Nanobody variants against immunity protein 50

The target was immunity protein 50 of a polymorphic toxin system from Actinomycetes.

Target sequence, possibly a single domain: MKFIEIEEIDGGYFLDPRKYLQELKLIGPDLPPGARRFAQDADHYDFAASKCVKDLTLSSVSISGGNGSLSAEVEFAPNKFKHESGLSVRYWGLVNLMVEVSPEAGGSGVRSETVRLGDVQLDEILPHESGCAHEIAFTGGVIRIVSADLVAEWRLAGE

Starting nanobody, numbered sequentially along the chain: EVQLVESGGGLVQAGGSLRLSCAASGFTFSKLAMGWYRQAPGKQRVVVASIDVEGITYYSNSVKGRFTISRDNAKNTVYLQMNSLKPEDTAVYYCAKPRGNLLSYGESDYDYWGQGTQVTVSS

A model of the two together, with the target as the first chain:
Amino acid sequence: MKFIEIEEIDGGYFLDPRKYLQELKLIGPDLPPGARRFAQDADHYDFAASKCVKDLTLSSVSISGGNGSLSAEVEFAPNKFKHESGLSVRYWGLVNLMVEVSPEAGGSGVRSETVRLGDVQLDEILPHESGCAHEIAFTGGVIRIVSADLVAEWRLAGE
Amino acid sequence: EVQLVESGGGLVQAGGSLRLSCAASGFTFSKLAMGWYRQAPGKQRVVVASIDVEGITYYSNSVKGRFTISRDNAKNTVYLQMNSLKPEDTAVYYCAKPRGNLLSYGESDYDYWGQGTQVTVSS
Repeated sequence: MKFIEIEEIDGGYFLDPRKYLQELKLIGPDLPPGARRFAQDADHYDFAASKCVKDLTLSSVSISGGNGSLSAEVEFAPNKFKHESGLSVRYWGLVNLMVEVSPEAGGSGVRSETVRLGDVQLDEILPHESGCAHEIAFTGGVIRIVSADLVAEWRLAGE
Repeated sequence: EVQLVESGGGLVQAGGSLRLSCAASGFTFSKLAMGWYRQAPGKQRVVVASIDVEGITYYSNSVKGRFTISRDNAKNTVYLQMNSLKPEDTAVYYCAKPRGNLLSYGESDYDYWGQGTQVTVSS
């Protein structure tokens, strides 16, 4: 994360998107149209809103290589207490995709925990020379995607 | 050592009120969110209400308009005011500490739980 702050504190972590939200006002015009619409959606960083990415879980990642270019689709499952539907994010002109899983129990003297990706904490979408860079922080890892653009759709099960 | 101690449970008639308290120690209370969960006999433990460090709240649909979560950072205490109680509110109520400062709805983000306090609502 370049602007979103994730701070380890006594007994937990502190997440602060405010610097990113201020930067987004400046960089929004430099984002591709799909990434811009998703990043600037009023509910995206409203943590009580049903269309906020926090607390989603990963369902799947798929990569397609047809037509000589790469695309990806990332599917998220809803949190049954917050979200009304899952989220599908499709990326085209894929330049990079990274999935990294790391335990949140990295503190000295703490016991090892089972490694899992966990829930979405926050995400950050920035302009990139190839289009946009999307970084998605989870409680147990991170996903990074660099692509020409993306489109995000909130979908009911069976769509 | 993190400790969460619930109190204020008891037996009450339908339509009545109770106020639960959770005294917290062993962490920086003002920097973390807090939550109330409940578990009815034979059921899964489910979220009732949560509150973040800025006072933003969440309520499950079954308690909206009847329950109010609040916090007092000076006393390291989180409260659950329960009004218009129904027999289906009968459960053990747990105070819980998540790992973060923002609202959380997933049990996996909660690392400490109190011992619970019994609430029984008679018809």

All structures and effects on binding described here were computed, and should be read as plausible estimates rather than measurements.

1. The first variant changed G to S at position 100, in the binder's CDR3 loop, and was predicted to bind better than the starting design. Glycine had only grazed target Y13, whereas serine rested against target L15. In CDR1, binder T28 gained a backbone hydrogen bond with target D10, and binder K31 a salt bridge with target E7. A small side chain may have added contact while steadying the loop. This variant became the incumbent, the best design so far and the basis for the next change.

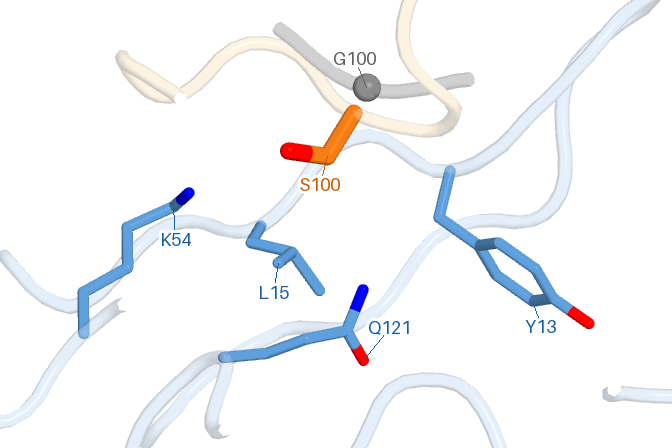
G to S at position 100, with the old side chain in gray, the new one in orange, and target Y13, L15, K54 and Q121 in blue. Each close-up shows one of several predicted models, with close polar atoms joined by dashes; the description keeps to bonds found in a majority of the models.

2. Changing P to G at position 98, also in CDR3, improved predicted binding. Neither residue did more than brush target G11, so their own contacts did not explain the gain. Elsewhere, binder L32 came against G11, while binder K31 lost its salt bridge. Removing the rigid proline ring perhaps let the loop settle more comfortably. The change was kept.

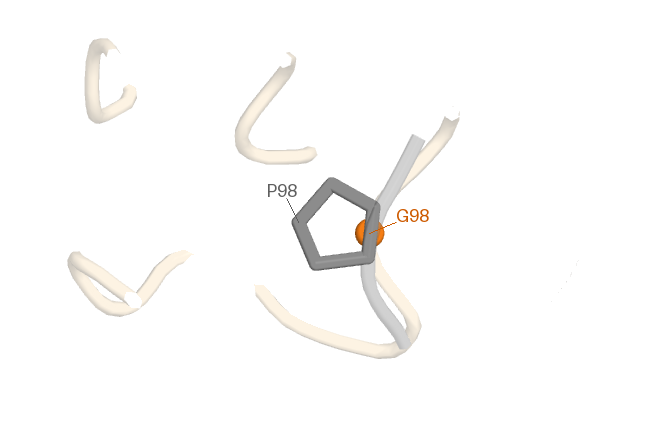
P to G at position 98, with no target residue near enough to be drawn.

3. With L to F at position 102 in CDR3, the nanobody was predicted to bind far worse. Leucine had nestled among target L15, F47, K54 and L122, a largely hydrophobic pocket. The variant could not be placed reliably on the target, so its contacts were unknown, but the larger, flat ring probably fitted poorly. The incumbent stood.

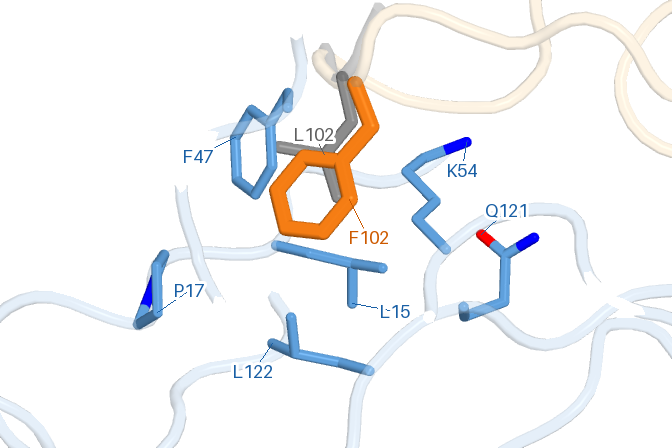
L to F at position 102, with target L15, P17, F47, K54, Q121 and L122.

4. A variant carrying N to V at position 101 in CDR3 was predicted to bind much worse and was dropped. Asparagine had paired its backbone with that of target Y13, lain against target F14 and L15, and hydrogen bonded to the L15 backbone. No dependable arrangement emerged for valine, whose branched, nonpolar side chain cannot form hydrogen bonds.

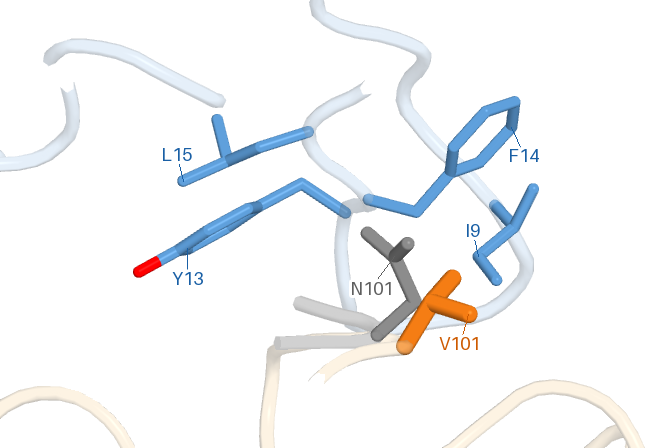
N to V at position 101, beside target I9, Y13, F14 and L15.

5. In CDR1, K to I at position 31 weakened predicted binding. Both side chains touched target I9. The backbone bond between binder T28 and target D10 disappeared, although new contacts formed elsewhere, including binder S100 with target Y13 and binder D109 with target Q121. A more hydrophobic neighbor for I9 apparently offered no advantage, and lysine stayed.

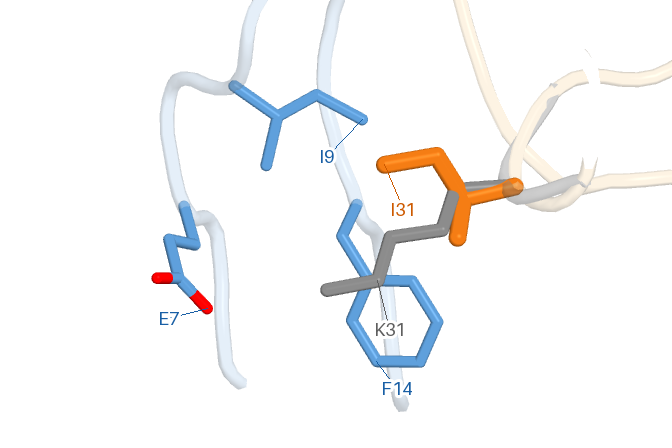
K to I at position 31, with target E7, I9 and F14.

6. The change of N to G at position 101 gave a variant predicted to bind far worse. Its placement on the target was uncertain. Glycine could in principle have kept the backbone pairing with target Y13, but it had no side chain to meet target F14 and L15, and it probably loosened the loop. Asparagine was retained.

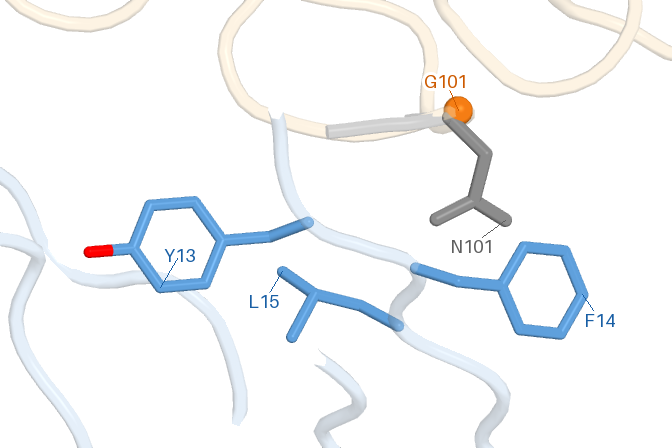
N to G at position 101, next to target Y13, F14 and L15.

7. After R to N at position 99 in CDR3, predicted binding was about the same. Both residues made a backbone hydrogen bond with target Y13, and the salt bridge from binder K31 to target E7 reappeared. Position 99 seemed to contribute mainly through its backbone, which would explain why a shorter, uncharged side chain was tolerated. The incumbent kept arginine.

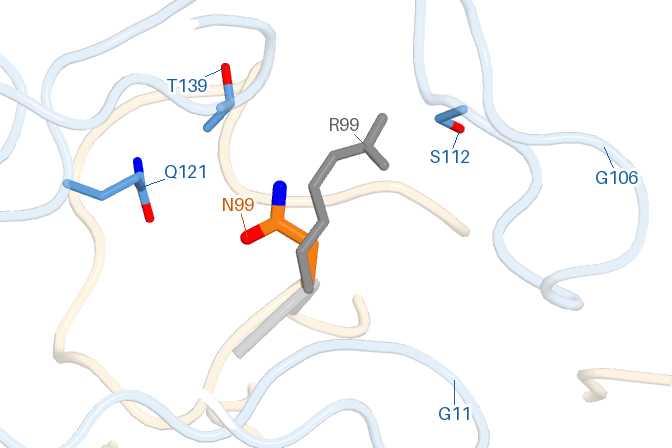
R to N at position 99, with target residues including G11, Q121 and T139.

8. The variant with L to Q at position 102 was predicted to bind far worse. Glutamine still reached target L15, F47 and K54 and added a hydrogen bond to the L15 backbone, but it no longer touched target L122. Nearby, binder S104 lost a hydrogen bond to K54, and binder Y105 lost its packing against target D55. The new bond probably did not repay the cost of burying a polar amide in a hydrophobic pocket. Leucine remained.

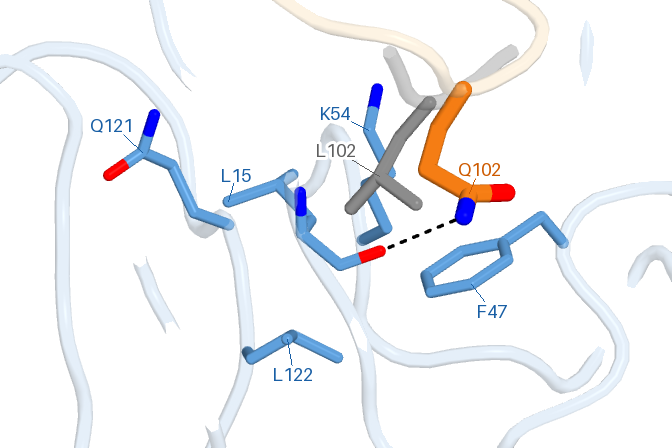
L to Q at position 102, among target L15, F47, K54, Q121 and L122.

9. Two changes came together, L to Y at position 102 and L to Y at position 103, and predicted binding fell sharply. Binder L102 had filled its pocket, while binder L103 had lain against target A48 and bonded through its backbone to target K54. The variant yielded no trustworthy complex. Bulky phenol rings may have crowded this region, though the pair alone could not show how much each contributed. Neither was kept.

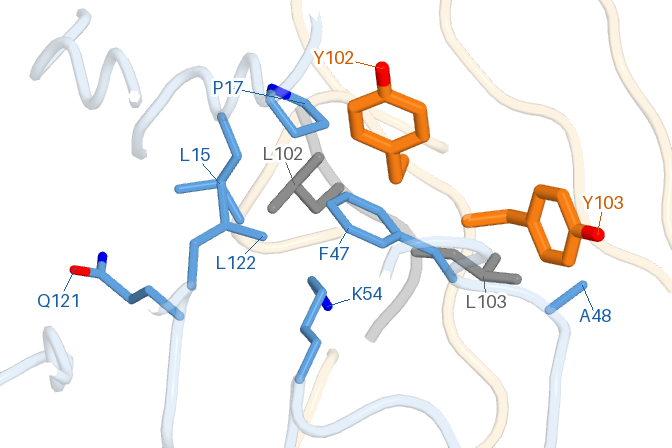
L to Y at positions 102 and 103, with target residues including L15, F47, A48, K54 and L122.

10. Further along CDR3, G to E at position 106 was predicted to make binding worse. The glycine backbone had hydrogen bonded to target D55. Glutamate instead bonded to target N79 and leaned on target F81, while binder V46 lost its contact with F81, binder Y58 its bond to the F81 backbone, and binder S100 its contact with target L15. Added bulk, or a negative charge near target D55 and D119, may have disturbed the fit. The incumbent was unchanged.

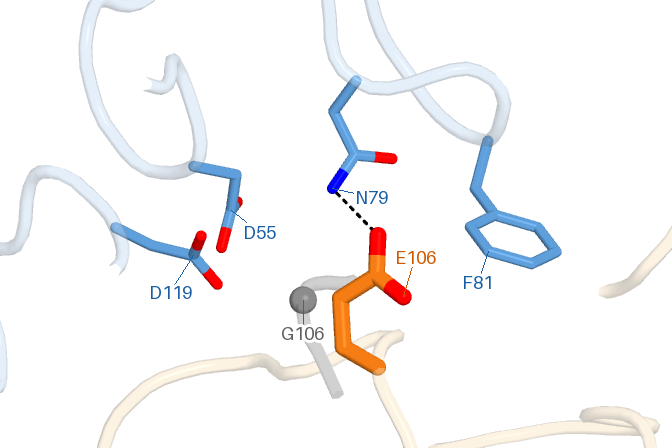
G to E at position 106, with target D55, N79, F81 and D119.

11. Changing K to V at position 31 produced a variant predicted to bind worse, and it was set aside. Valine touched target I9 just as lysine had, so the contacts offered no explanation. Both valine and isoleucine removed a flexible, positive side chain near target E7. That may have mattered, although the salt bridge appeared in only some models and was absent from this incumbent.

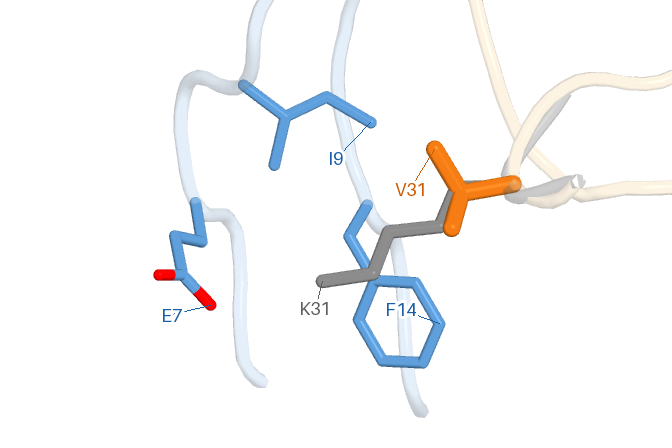
K to V at position 31, near target E7, I9 and F14.

12. With Y to M at position 105 in CDR3, the nanobody was predicted to bind better. Methionine preserved the hydrogen bonds from its backbone to target D55 and N79 and still lay against D55 and target K82, but gave up tyrosine's contact with target F81. Binder D109 gained hydrogen bonds to target Q121 and T139, and binder K31 regained its salt bridge. Meanwhile, binder S100 parted from target L15, and binder L103 lost its bond to target K54. The slimmer, more flexible side chain may have allowed a better overall seating of the loop. This variant became the incumbent.

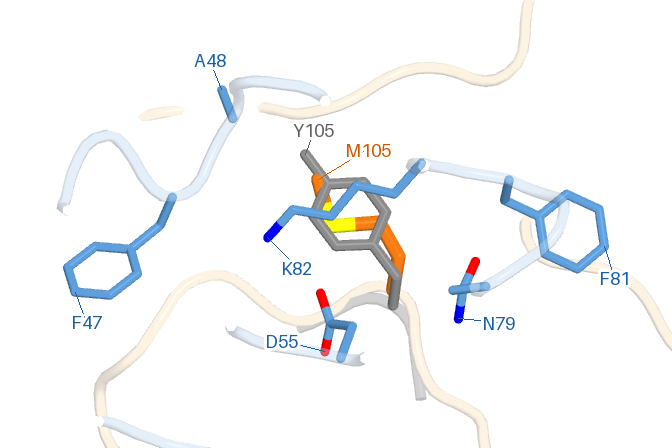
Y to M at position 105, with target F47, A48, D55, N79, F81 and K82.

13. The next change, N to F at position 101, made predicted binding far worse and was discarded. No reliable binding geometry was obtained. An aromatic ring might seem a good partner for target F14 and L15, but it needed more room than asparagine and could not replace the side-chain hydrogen bond to the L15 backbone.

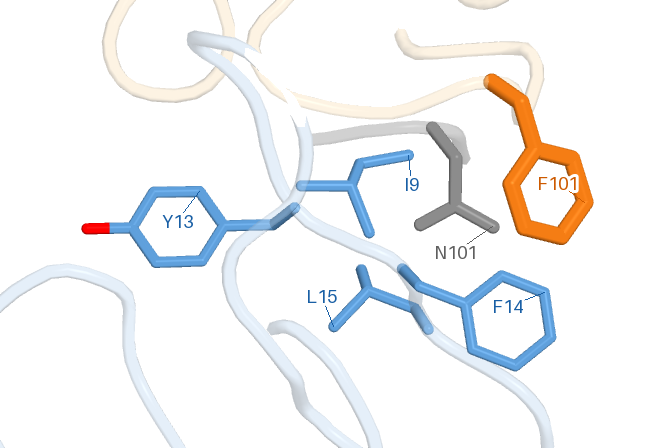
N to F at position 101, alongside target I9, Y13, F14 and L15.

14. A variant combining Y to L at position 58 in CDR2 with Y to T at position 112 in CDR3 was predicted to bind better. Binder Y58 had touched target F81 and bonded to its backbone, whereas leucine met target A48 and K82. Binder S60 and M105 now lay against F81. Binder Y112 had contacted target G107 and S108, but threonine made no lasting contact, and binder R99 and D109 both lost touch with target T139. Repacking around F81 was a plausible source of the gain, but neither change was tested alone. Both were carried forward.

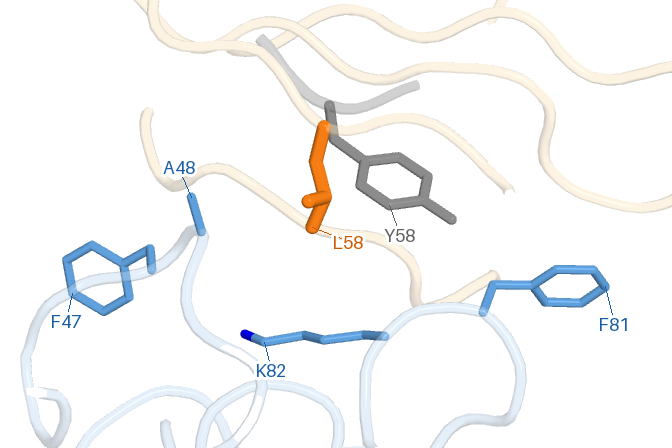
Y to L at position 58, with target F47, A48, F81 and K82.

15. Changing N to R at position 101 left the nanobody predicted to bind far worse, with no well-defined position on the target. Arginine can donate hydrogen bonds, but it was probably too long to reproduce asparagine's bond to the backbone of target L15. Together with valine, glycine and phenylalanine, it suggested that this site needed both compact size and the right polar group. The incumbent held.

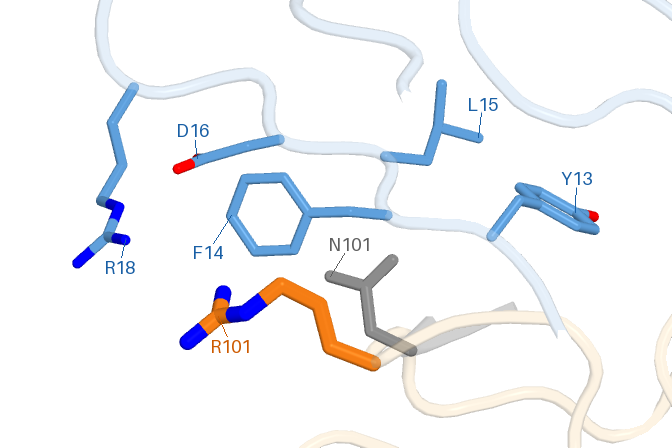
N to R at position 101, with target Y13, F14, L15, D16 and R18.

16. On its own, L to Y at position 103 was predicted to make binding much worse. Tyrosine kept leucine's contacts with target F47 and A48 and added a hydrogen bond to the A48 backbone. However, binder L58 separated from target K82, and binder K31 from target F14. Accommodating the ring may have shifted the nanobody at the expense of other contacts. Leucine was retained.

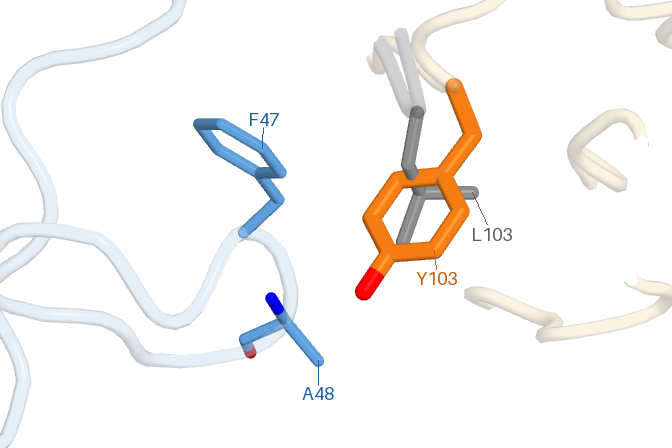
L to Y at position 103, beside target F47 and A48.

17. The change of L to F at position 102 was repeated on the current incumbent, and the variant was predicted to bind far worse. This time its contacts could be read: phenylalanine touched all of leucine's partners and also target P17. Binder R99 and S100 came against target Y13, but binder N101 lost its backbone pairing with Y13, and binder K31 lost contact with target F14. The larger ring may have pushed the neighboring backbone out of alignment, a cost that extra packing did not offset. The change was not kept.

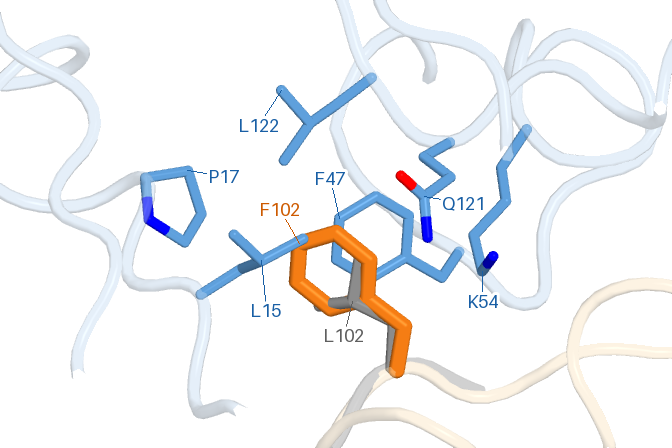
L to F at position 102, surrounded by target L15, P17, F47, K54, Q121 and L122.

18. In CDR2, I to K at position 56 left predicted binding essentially unchanged. Isoleucine had only skimmed target A48, while lysine rested against it and formed a salt bridge with target D46. Salt bridges at the edge of an interface often yield little because water already satisfies both charges, which may have been the case here. The incumbent stayed.

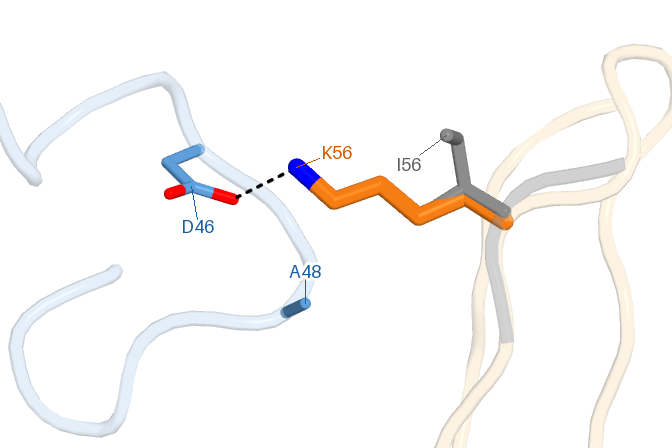
I to K at position 56, with target D46 and A48.

The best design overall was variant 14, which was predicted to bind far better than the start and had a confidently modelled interface. It carried Y to L at position 58, P to G at position 98, G to S at position 100, Y to M at position 105 and Y to T at position 112.

Final sequence: EVQLVESGGGLVQAGGSLRLSCAASGFTFSKLAMGWYRQAPGKQRVVVASIDVEGITLYSNSVKGRFTISRDNAKNTVYLQMNSLKPEDTAVYYCAKGRSNLLSMGESDYDTWGQGTQVTVSS

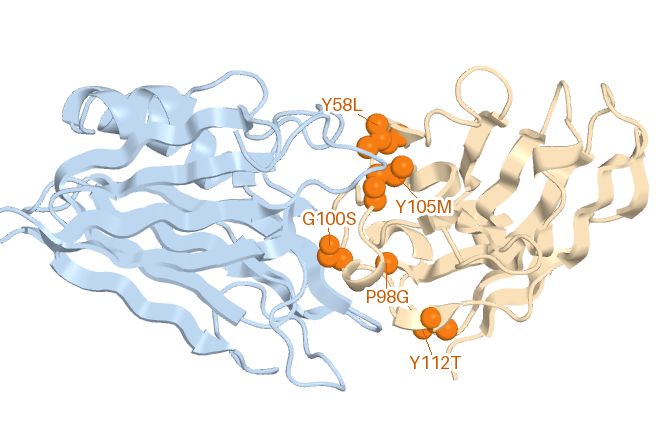
The final complex, with the target in pale blue, the binder in pale orange, and side chains that differ from the start as orange spheres.

The predictions favored an interface carried by CDR3. Binder R99 and N101 paired their backbones with the target strand at Y13, and position 101 called for asparagine, whose short amide reached the backbone of target L15. Leucine was preferred at binder position 102, in the pocket of target L15, F47, K54 and L122, and at position 103, against target F47 and A48.

Around this core of the binder, the predictions favored glycine at 98, serine at 100, flexible methionine at 105 and glycine at 106, along with lysine at 31 near target E7 and I9. Leucine at 58 and threonine at 112 were favored as a pair, while positions 56 and 99 each tolerated the one alternative tried.

The changes to avoid, on these predictions, were replacement of binder N101, aromatic rings at 102 or 103, a polar amide at 102, glutamate at 106 and branched hydrophobic residues at 31. An added hydrogen bond or contact did not improve predicted binding when the fit of the central CDR3 residues appeared to suffer for it.